Q: The target is a BTB domain-containing protein from Panagrolaimus.

Target sequence: MKESIENKVQIIDFSFKIVETGIKMIYHCNFETSLSIDNLMKLLQFFDKYNIPSLKDKIEPLLIAQISAANVCRLTNASILSNSLKLKKECMEFMEKSFASKTPLNDIKILDNSVLVQILQNSFYKIVETQ

Starting minibinder: NDDDDSEDDKDITQAALAMLVRLAKGNPSKEEIKKYSPETRKLLAKLLKKVGKEIGIEGHPKYKMILSMLEQ

Folding the sequences together gives this model.
């Protein structure tokens, strides 16, 4: 099966602990609440890669609740890697408020360039939510 | 290594983009812009022109104001 080879490559990209935790969540429907933000980001990427949106949907609120100036740049990158539009939207809103209030953001230089371009564009022609 | 110039270009572009975002979101002043070397201001102006054309902001009055400060 072609996916077994592709899965093997993607599993190599994830630590054994992340793979084990993800598999336990798939088969036992148990949701661990003590996971670090780094592990939650890795699980988000894992569930996106293996197309498990129900578990991805459970990880997203936990990451959103932890958005801060200390981690928003890392979380934004993680949202892009994991195709999480919900997390990305919340991170973008936080960063735009932080720039407007002149609040410094940790690790801004690691931010994906596409995000900086979008924030730049929003500084001139802001796309306003109509609802 | 000329074949691996992408690393240097990416780092410079990202830093310059972050600087442009801070200028566009804040109230840029001549004092703030004078903190940059003439070479940095030239890089920022070049990048603002390139990215500004791609994302359609050249007509905005703030674009012209920031560009004129960078090029003075």
């Amino acid at each position: 099966m072609k996916e077994s080879i592709e899965n093997k490559v993607q599993i190599i990209d994830f630590s054994f602990k992340i793979v084990e935790t993800g598999i336990k969540m798939i088969y036992h429907c148990n949701f661990e609440t003590s996971l670090s933000i780094d592990n939650l980001m890795k699980l988000l990427q894992f569930f996106d890669k293996y197309n498990i949106p129900s578990l991805k949907d459970k990880i997203e609120p936990l990451l959103i609740a932890q958005i801060s100036a200390a981690n928003v740049c890392r979380l934004t990158n993680a949202s892009i890697l994991s195709n999480s539009l919900k997390l990305k939207k919340e991170c973008m809103e936080f960063m735009e408020k932080s720039f407007a209030s002149k609040t410094p953001l940790n690790d801004i230089k690691i931010l994906d360039n596409s995000v900086l371009v979008q924030i730049l564009q929003n500084s001139f022609y802001k796309i306003v939510e109509t609802q | 290594n000329d074949d691996d110039d992408s690393e240097d270009d990416k780092d410079i572009t990202q830093a310059a983009l972050a600087m442009l975002v801070r200028l566009a979101k804040g109230n840029p002043s001549k004092e703030e812009i004078k903190k940059y070397s003439p070479e940095t201001r030239k890089l920022l102006a070049k990048l603002l022109k390139k990215v500004g054309k791609e994302i359609g902001i050249e007509g905005h009055p703030k674009y012209k104001m920031i560009l004129s400060m960078l090029e003075q």

All structures and binding outcomes here are computed, not measured.

What do the binder edits A18L, R22M, G59F and I66M do?

A: Predicted affinity is about unchanged, so the starting design remains the running best. In binder helix 1, Arg22 originally rests on target Phe99, while the other edited positions only graze the target. The mutant adopts a different pose, in which none of the new side chains makes a lasting contact.

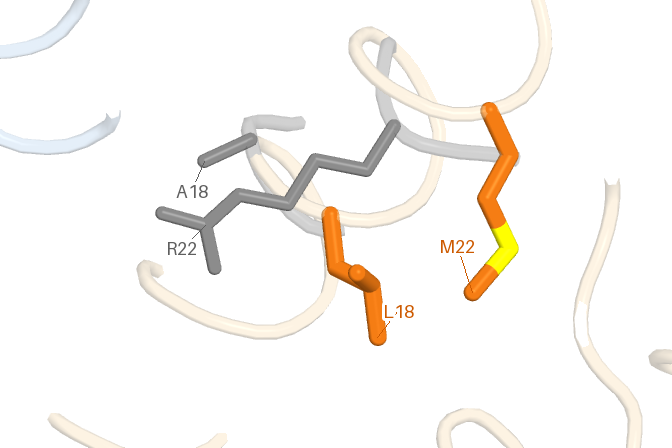
A18L and R22M, with the old binder laid onto the new pose; old side chains are gray, new ones orange and target residues blue, though none is near enough to draw here. The close-ups each come from a single predicted structure, whose polar contacts are dashed; the text counts only contacts that most of the models share.

Q: What about Q14M, L17M, L20R and H60L?

A: Predicted affinity decreases sharply. Binder Gln14 and loop residue His60 hydrogen-bond to the target backbone, which methionine and leucine side chains cannot do, and Arg20 would bring charge near target Leu120. Either could matter, but the mutant cannot be placed reliably.

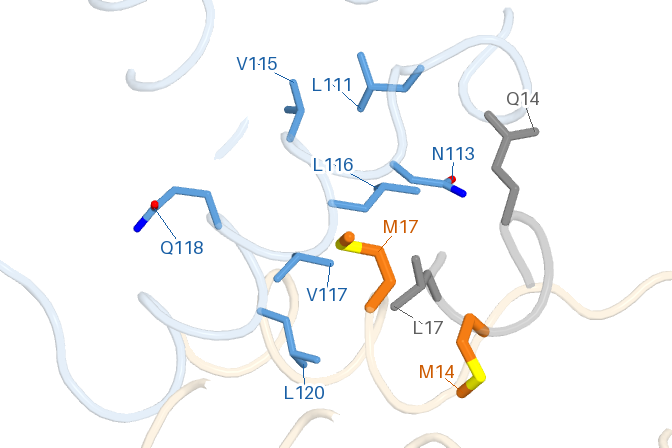
Q14M and L17M, overlaid on the earlier pose near target Leu111, Asn113, Leu116 and Val117.

Q: How do K25L, I57L, G59M and H60L fare?

A: They score below the running best. Beforehand, binder Lys25 forms a salt bridge with target Glu96, and the binder loop's Ile57 and His60 lie against target Phe124 and Tyr125. The new pose is uncertain, so the contacts cannot single out a cause.

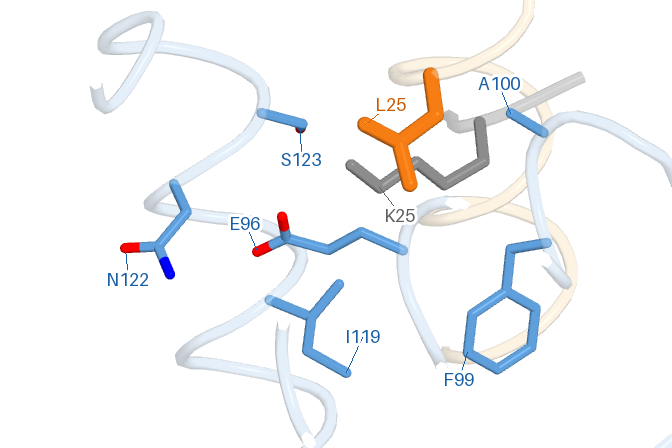
K25L beside target Glu96, Phe99, Ala100 and Ser123.

Q: And V21E, R22S, G56S and K62A?

A: This set is expected to reduce affinity, and it yields no dependable pose. Val21, in binder helix 1, sits among target Phe99, Ile119 and Leu120. Burying a carboxylate there is plausibly costly, though the edits also remove the contacting side chains of binder Arg22 and Lys62.

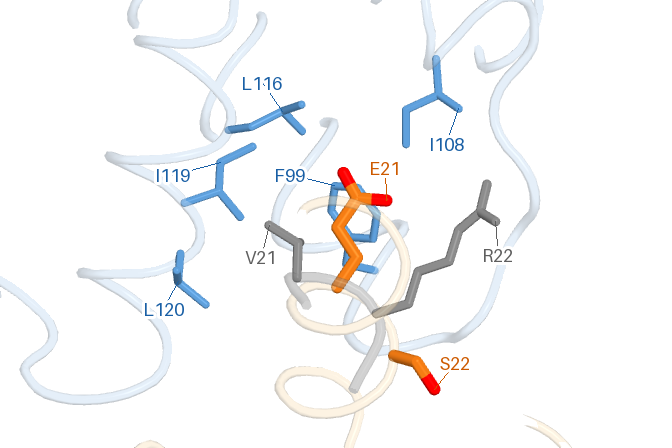
V21E and R22S, overlaid on the earlier pose near target Phe99, Ile119 and Leu120.

Q: What happens with V21I and K25L?

A: Predicted affinity increases, and both edits enter the running best. Binder Ile21 keeps valine's partners and also reaches target Leu116. Binder Leu25 gives up the salt bridge to target Glu96, but retains Phe99 and Ser123 and adds Ala100. Fuller hydrophobic coverage probably helps, although neither edit is isolated.

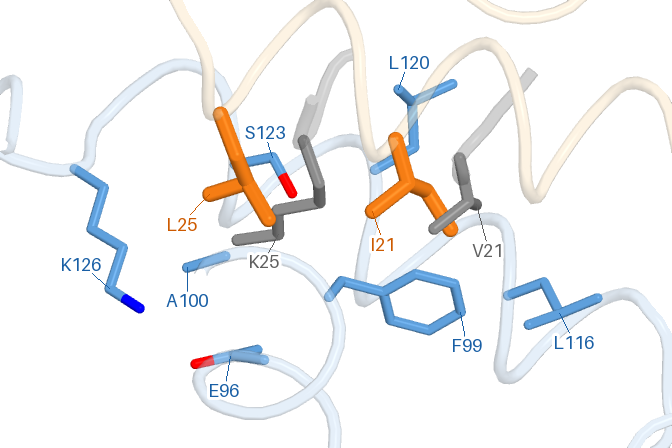
K25L and V21I among target Glu96, Phe99, Ala100, Leu116 and Leu120.

Q: What comes of A18Y, I21E, R22W and L25M?

A: The calculation strongly disfavors them and finds no convincing pose. The replaced helix 1 residues all touch target Phe99. A charge at binder position 21, flanked by bulky aromatics, may both disrupt and crowd that nonpolar patch.

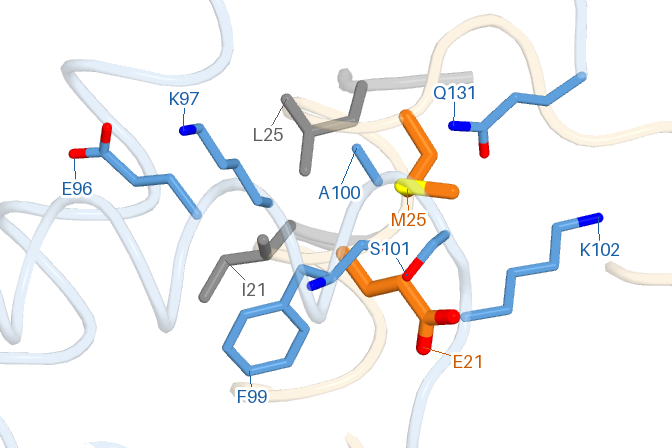
I21E and L25M, overlaid on the earlier pose near target Glu96, Phe99 and Ala100.

Q: How about K10R, Q14N and L17Q, in helix 1?

A: They are predicted to be harmful. Binder Asn14 keeps glutamine's hydrogen bonds and adds the backbone of target Ile108, while binder Arg10 has no stable partner. Binder Gln17 hydrogen-bonds to target Asn113 but loses leucine's contact with target Val117. Extra polar bonds apparently do not repay the lost nonpolar packing.

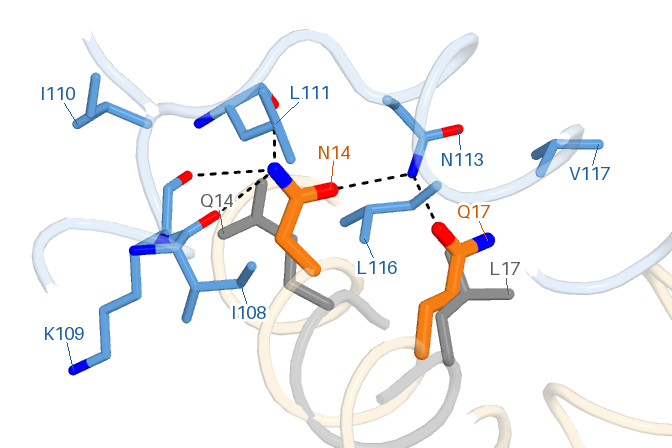
Q14N and L17Q with target Ile108, Asn113, Leu116 and Val117.

Q: What is the result of K10F, A24R, K62Y and I66K?

A: The mutant scores far below the running best. Binder Ala24, along with Lys62 and Ile66 of helix 4, borders target Phe124. Long, charged replacements at 24 and 66 may fit poorly around that ring, but there is no trustworthy pose to confirm it.

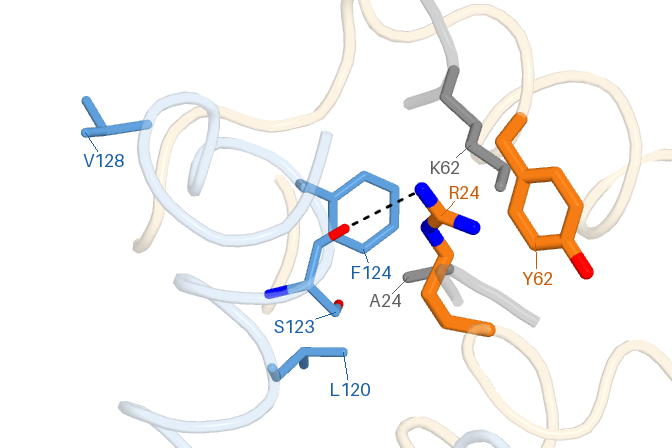
A24R and K62Y near target Leu120, Ser123 and Phe124.

Q: And I21L, R22Q, I57S and H60V?

A: They are predicted to be harmless but bring no gain, and are not kept. Binder Leu21 meets the same residues as isoleucine, and Gln22 adds target Lys102. In the binder loop, Ser57 trades packing against target Tyr125 for a hydrogen bond, while Val60 keeps histidine's packing without its hydrogen bond. The gains and losses may cancel.

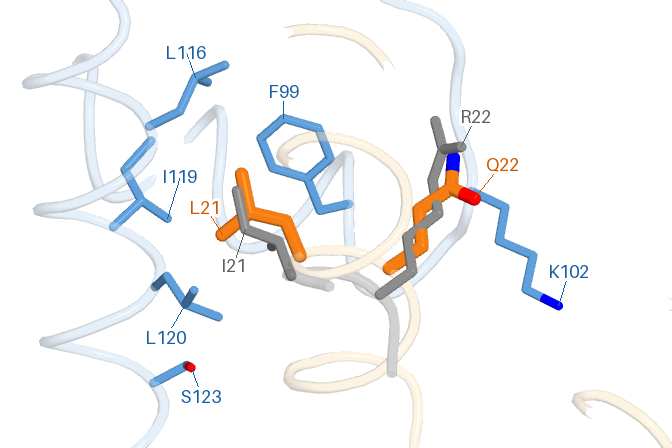
I21L and R22Q with target Phe99, Lys102, Leu116 and Leu120.

Q: What do E7V, Q14K, A18L and K62R do?

A: They are expected to enhance affinity, and all are carried forward. Where binder Ala18 touches only target Phe99, Leu18 also reaches Ile108 and Leu116. Binder Lys14 keeps hydrogen bonds to target Leu111 and Asn113 but loses that to Lys109. Binder Arg62 stays on target Phe124, and binder Val7 has no steady partner. Leu18 is a plausible contributor, though it brings no net gain alongside different edits in the first mutant.

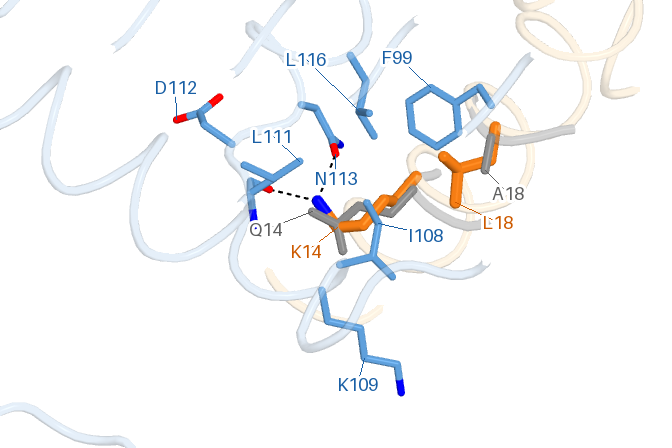
Q14K and A18L with target Phe99, Ile108, Leu111, Asn113 and Leu116.

Q: How do S6T, L20A, V51A and I57V fare?

A: Predicted affinity decreases steeply. Binder Ala20 still meets target Leu120, Val57 keeps isoleucine's partners, and Thr6 stays off the interface. In binder helix 3, Ala51 loses target Val117, and the backbone of Ile55 loses its hydrogen bond to target Gln121. Trimming both 20 and 51 to alanine may leave the helices poorly supported.

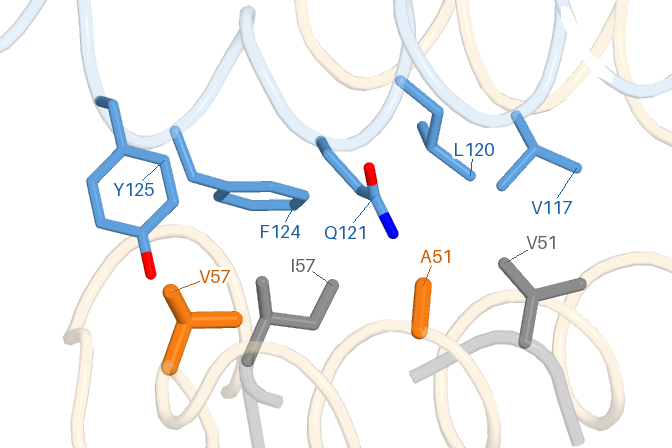
I57V and V51A near target Val117, Leu120, Phe124 and Tyr125.

Q: What about L17I, L20H, I21N and A24Y?

A: This mutant is strongly disfavored by the calculation, and its placement is unresolved. The original helix 1 residues cover target Leu116, Val117, Leu120 and Phe124. Polar groups at binder positions 20 and 21 probably suit that greasy surface badly, and tyrosine may be too large at 24.

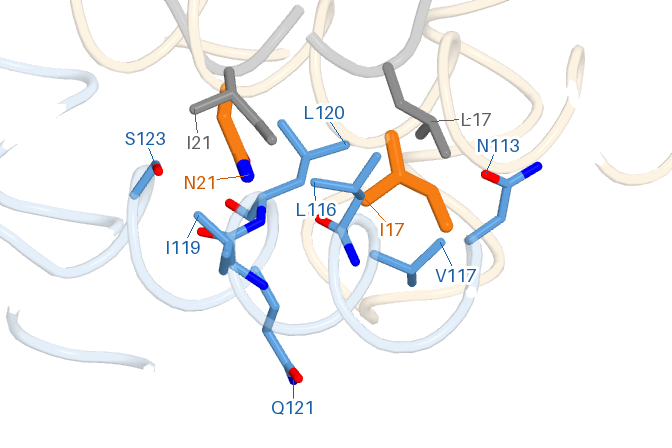
I21N and L17I, overlaid on the earlier pose near target Leu116, Val117, Ile119 and Leu120.

Q: What happens with T13I, L20I, I21V and L25A?

A: The mutant scores about level with the running best, which stays as it is. Binder Ile20 and Val21 preserve their positions' contacts, and Ile13 remains peripheral. Binder Ala25 retains only target Phe99, a loss perhaps offset elsewhere, as binder Arg22 settles on Phe99 too and binder Ile55 reaches target Leu120.

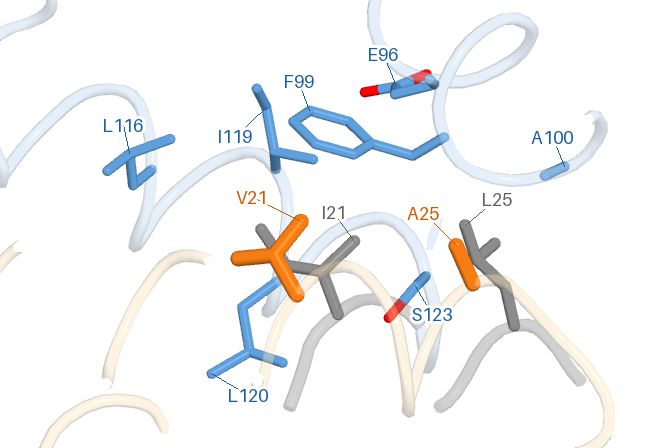
I21V and L25A with target Phe99, Ala100, Leu120 and Ser123.

Q: And A24V, V51T, I57V and H60N?

A: Together they are predicted to be helpful, giving a new running best. Binder Val24 offers target Ser123 and Phe124 more nonpolar surface than alanine does. Binder Val57 keeps its aromatic partners, and Asn60 preserves the hydrogen bond to the target Phe124 backbone. Yet binder Thr51 loses target Val117, and helix 4 loses some packing on Phe124, so the contacts do not clearly explain the gain.

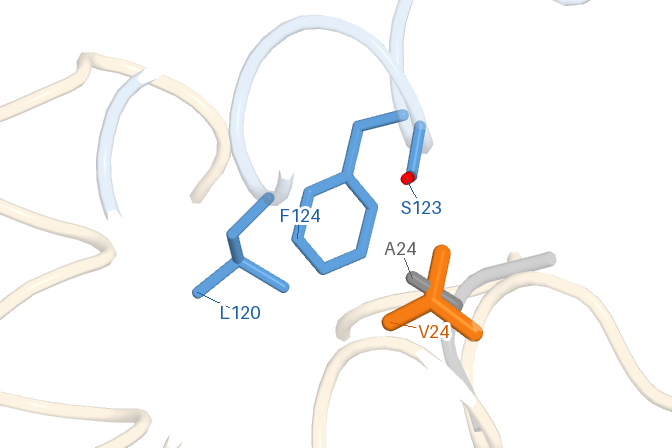
A24V beside target Leu120, Ser123 and Phe124.

Q: What comes of L17A and V24I?

A: They are expected to reduce affinity greatly. Binder Ile24 touches the same residues as valine, but Ala17 gives up leucine's hold on target Asn113, Leu116 and Val117. The missing leucine is the likelier cause, although crowding at 24 cannot be excluded.

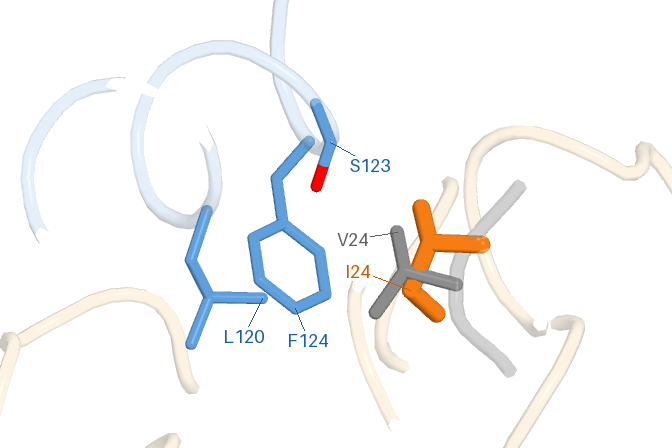
V24I beside target Leu120, Ser123 and Phe124.

Q: How about R22Q, G26H and T40D?

A: The calculation favors them, and they join the running best. Binder Arg22 only brushes target Phe99, whereas Gln22 hydrogen-bonds to its backbone. Farther along helix 1, His26 replaces a glycine with no steady contact, bonding to the target Ala100 backbone and resting against Ala100 and Lys102. Binder Asp40, in helix 3, stays off the interface, so the gain plausibly comes from the new bonds at its edge.

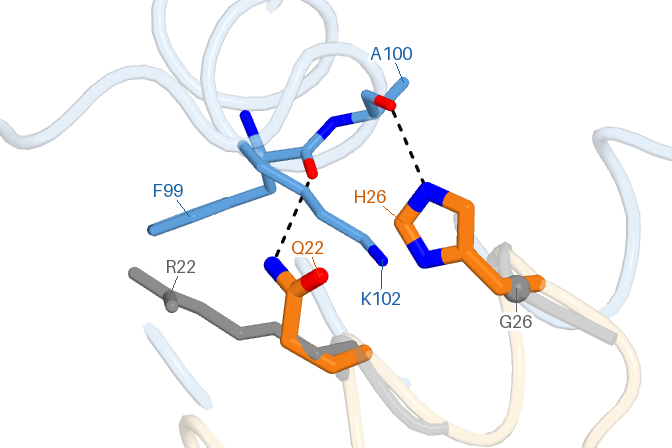
G26H and R22Q with target Phe99, Ala100 and Lys102.

Q: What do L17D and I55F do?

A: Predicted affinity decreases dramatically, and no reliable pose emerges. Binder Asp17 would put a charge where leucine covers target Leu116 and Val117. Binder Phe55 might also disturb helix 3 where it meets target Gln121.

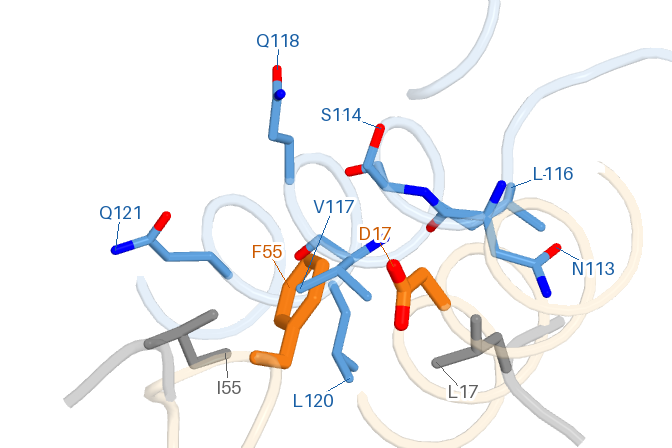
L17D and I55F, overlaid on the earlier pose near target Leu116, Val117 and Gln121.

Q: Which design is best overall?

A: The one carrying E7V, Q14K, A18L, V21I, R22Q, A24V, K25L, G26H, T40D, V51T, I57V, H60N and K62R. It scores far above the start, and its interface is confidently predicted.

Final sequence: NDDDDSVDDKDITKAALLMLIQLVLHNPSKEEIKKYSPEDRKLLAKLLKKTGKEIGVEGNPRYKMILSMLEQ

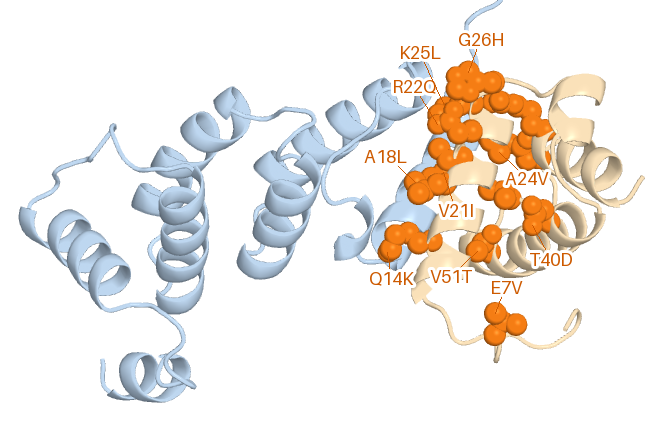
The whole final complex, with the target pale blue, the binder pale orange and side chains that differ from the start as orange spheres.

Q: What does this target want from a binder?

A: The predictions favor an aliphatic face on helix 1, with binder Leu17, Leu18, Leu20, Ile21, Val24 and Leu25 covering target Phe99, Ile108 and the helix from Leu116 to Phe124. Every mutant that replaces binder Leu17 scores lower, whereas position 21 accommodates valine, isoleucine or leucine.

Around that face, they favor hydrogen-bonding side chains: binder Lys14 toward target Leu111 and Asn113, and binder Gln22 and His26 toward the target backbone at Phe99 and Ala100. Alongside, binder Ile55 meets target Gln121, and binder Val57, Asn60 and Tyr63 gather around target Phe124, with some latitude at 57 and 60.

They disfavor mutants with charged or polar residues at binder positions 17, 20 or 21, very large ones at 24, or alanine at 17 or at both 20 and 51. Because the edits always come in groups, these preferences for individual positions remain inferences.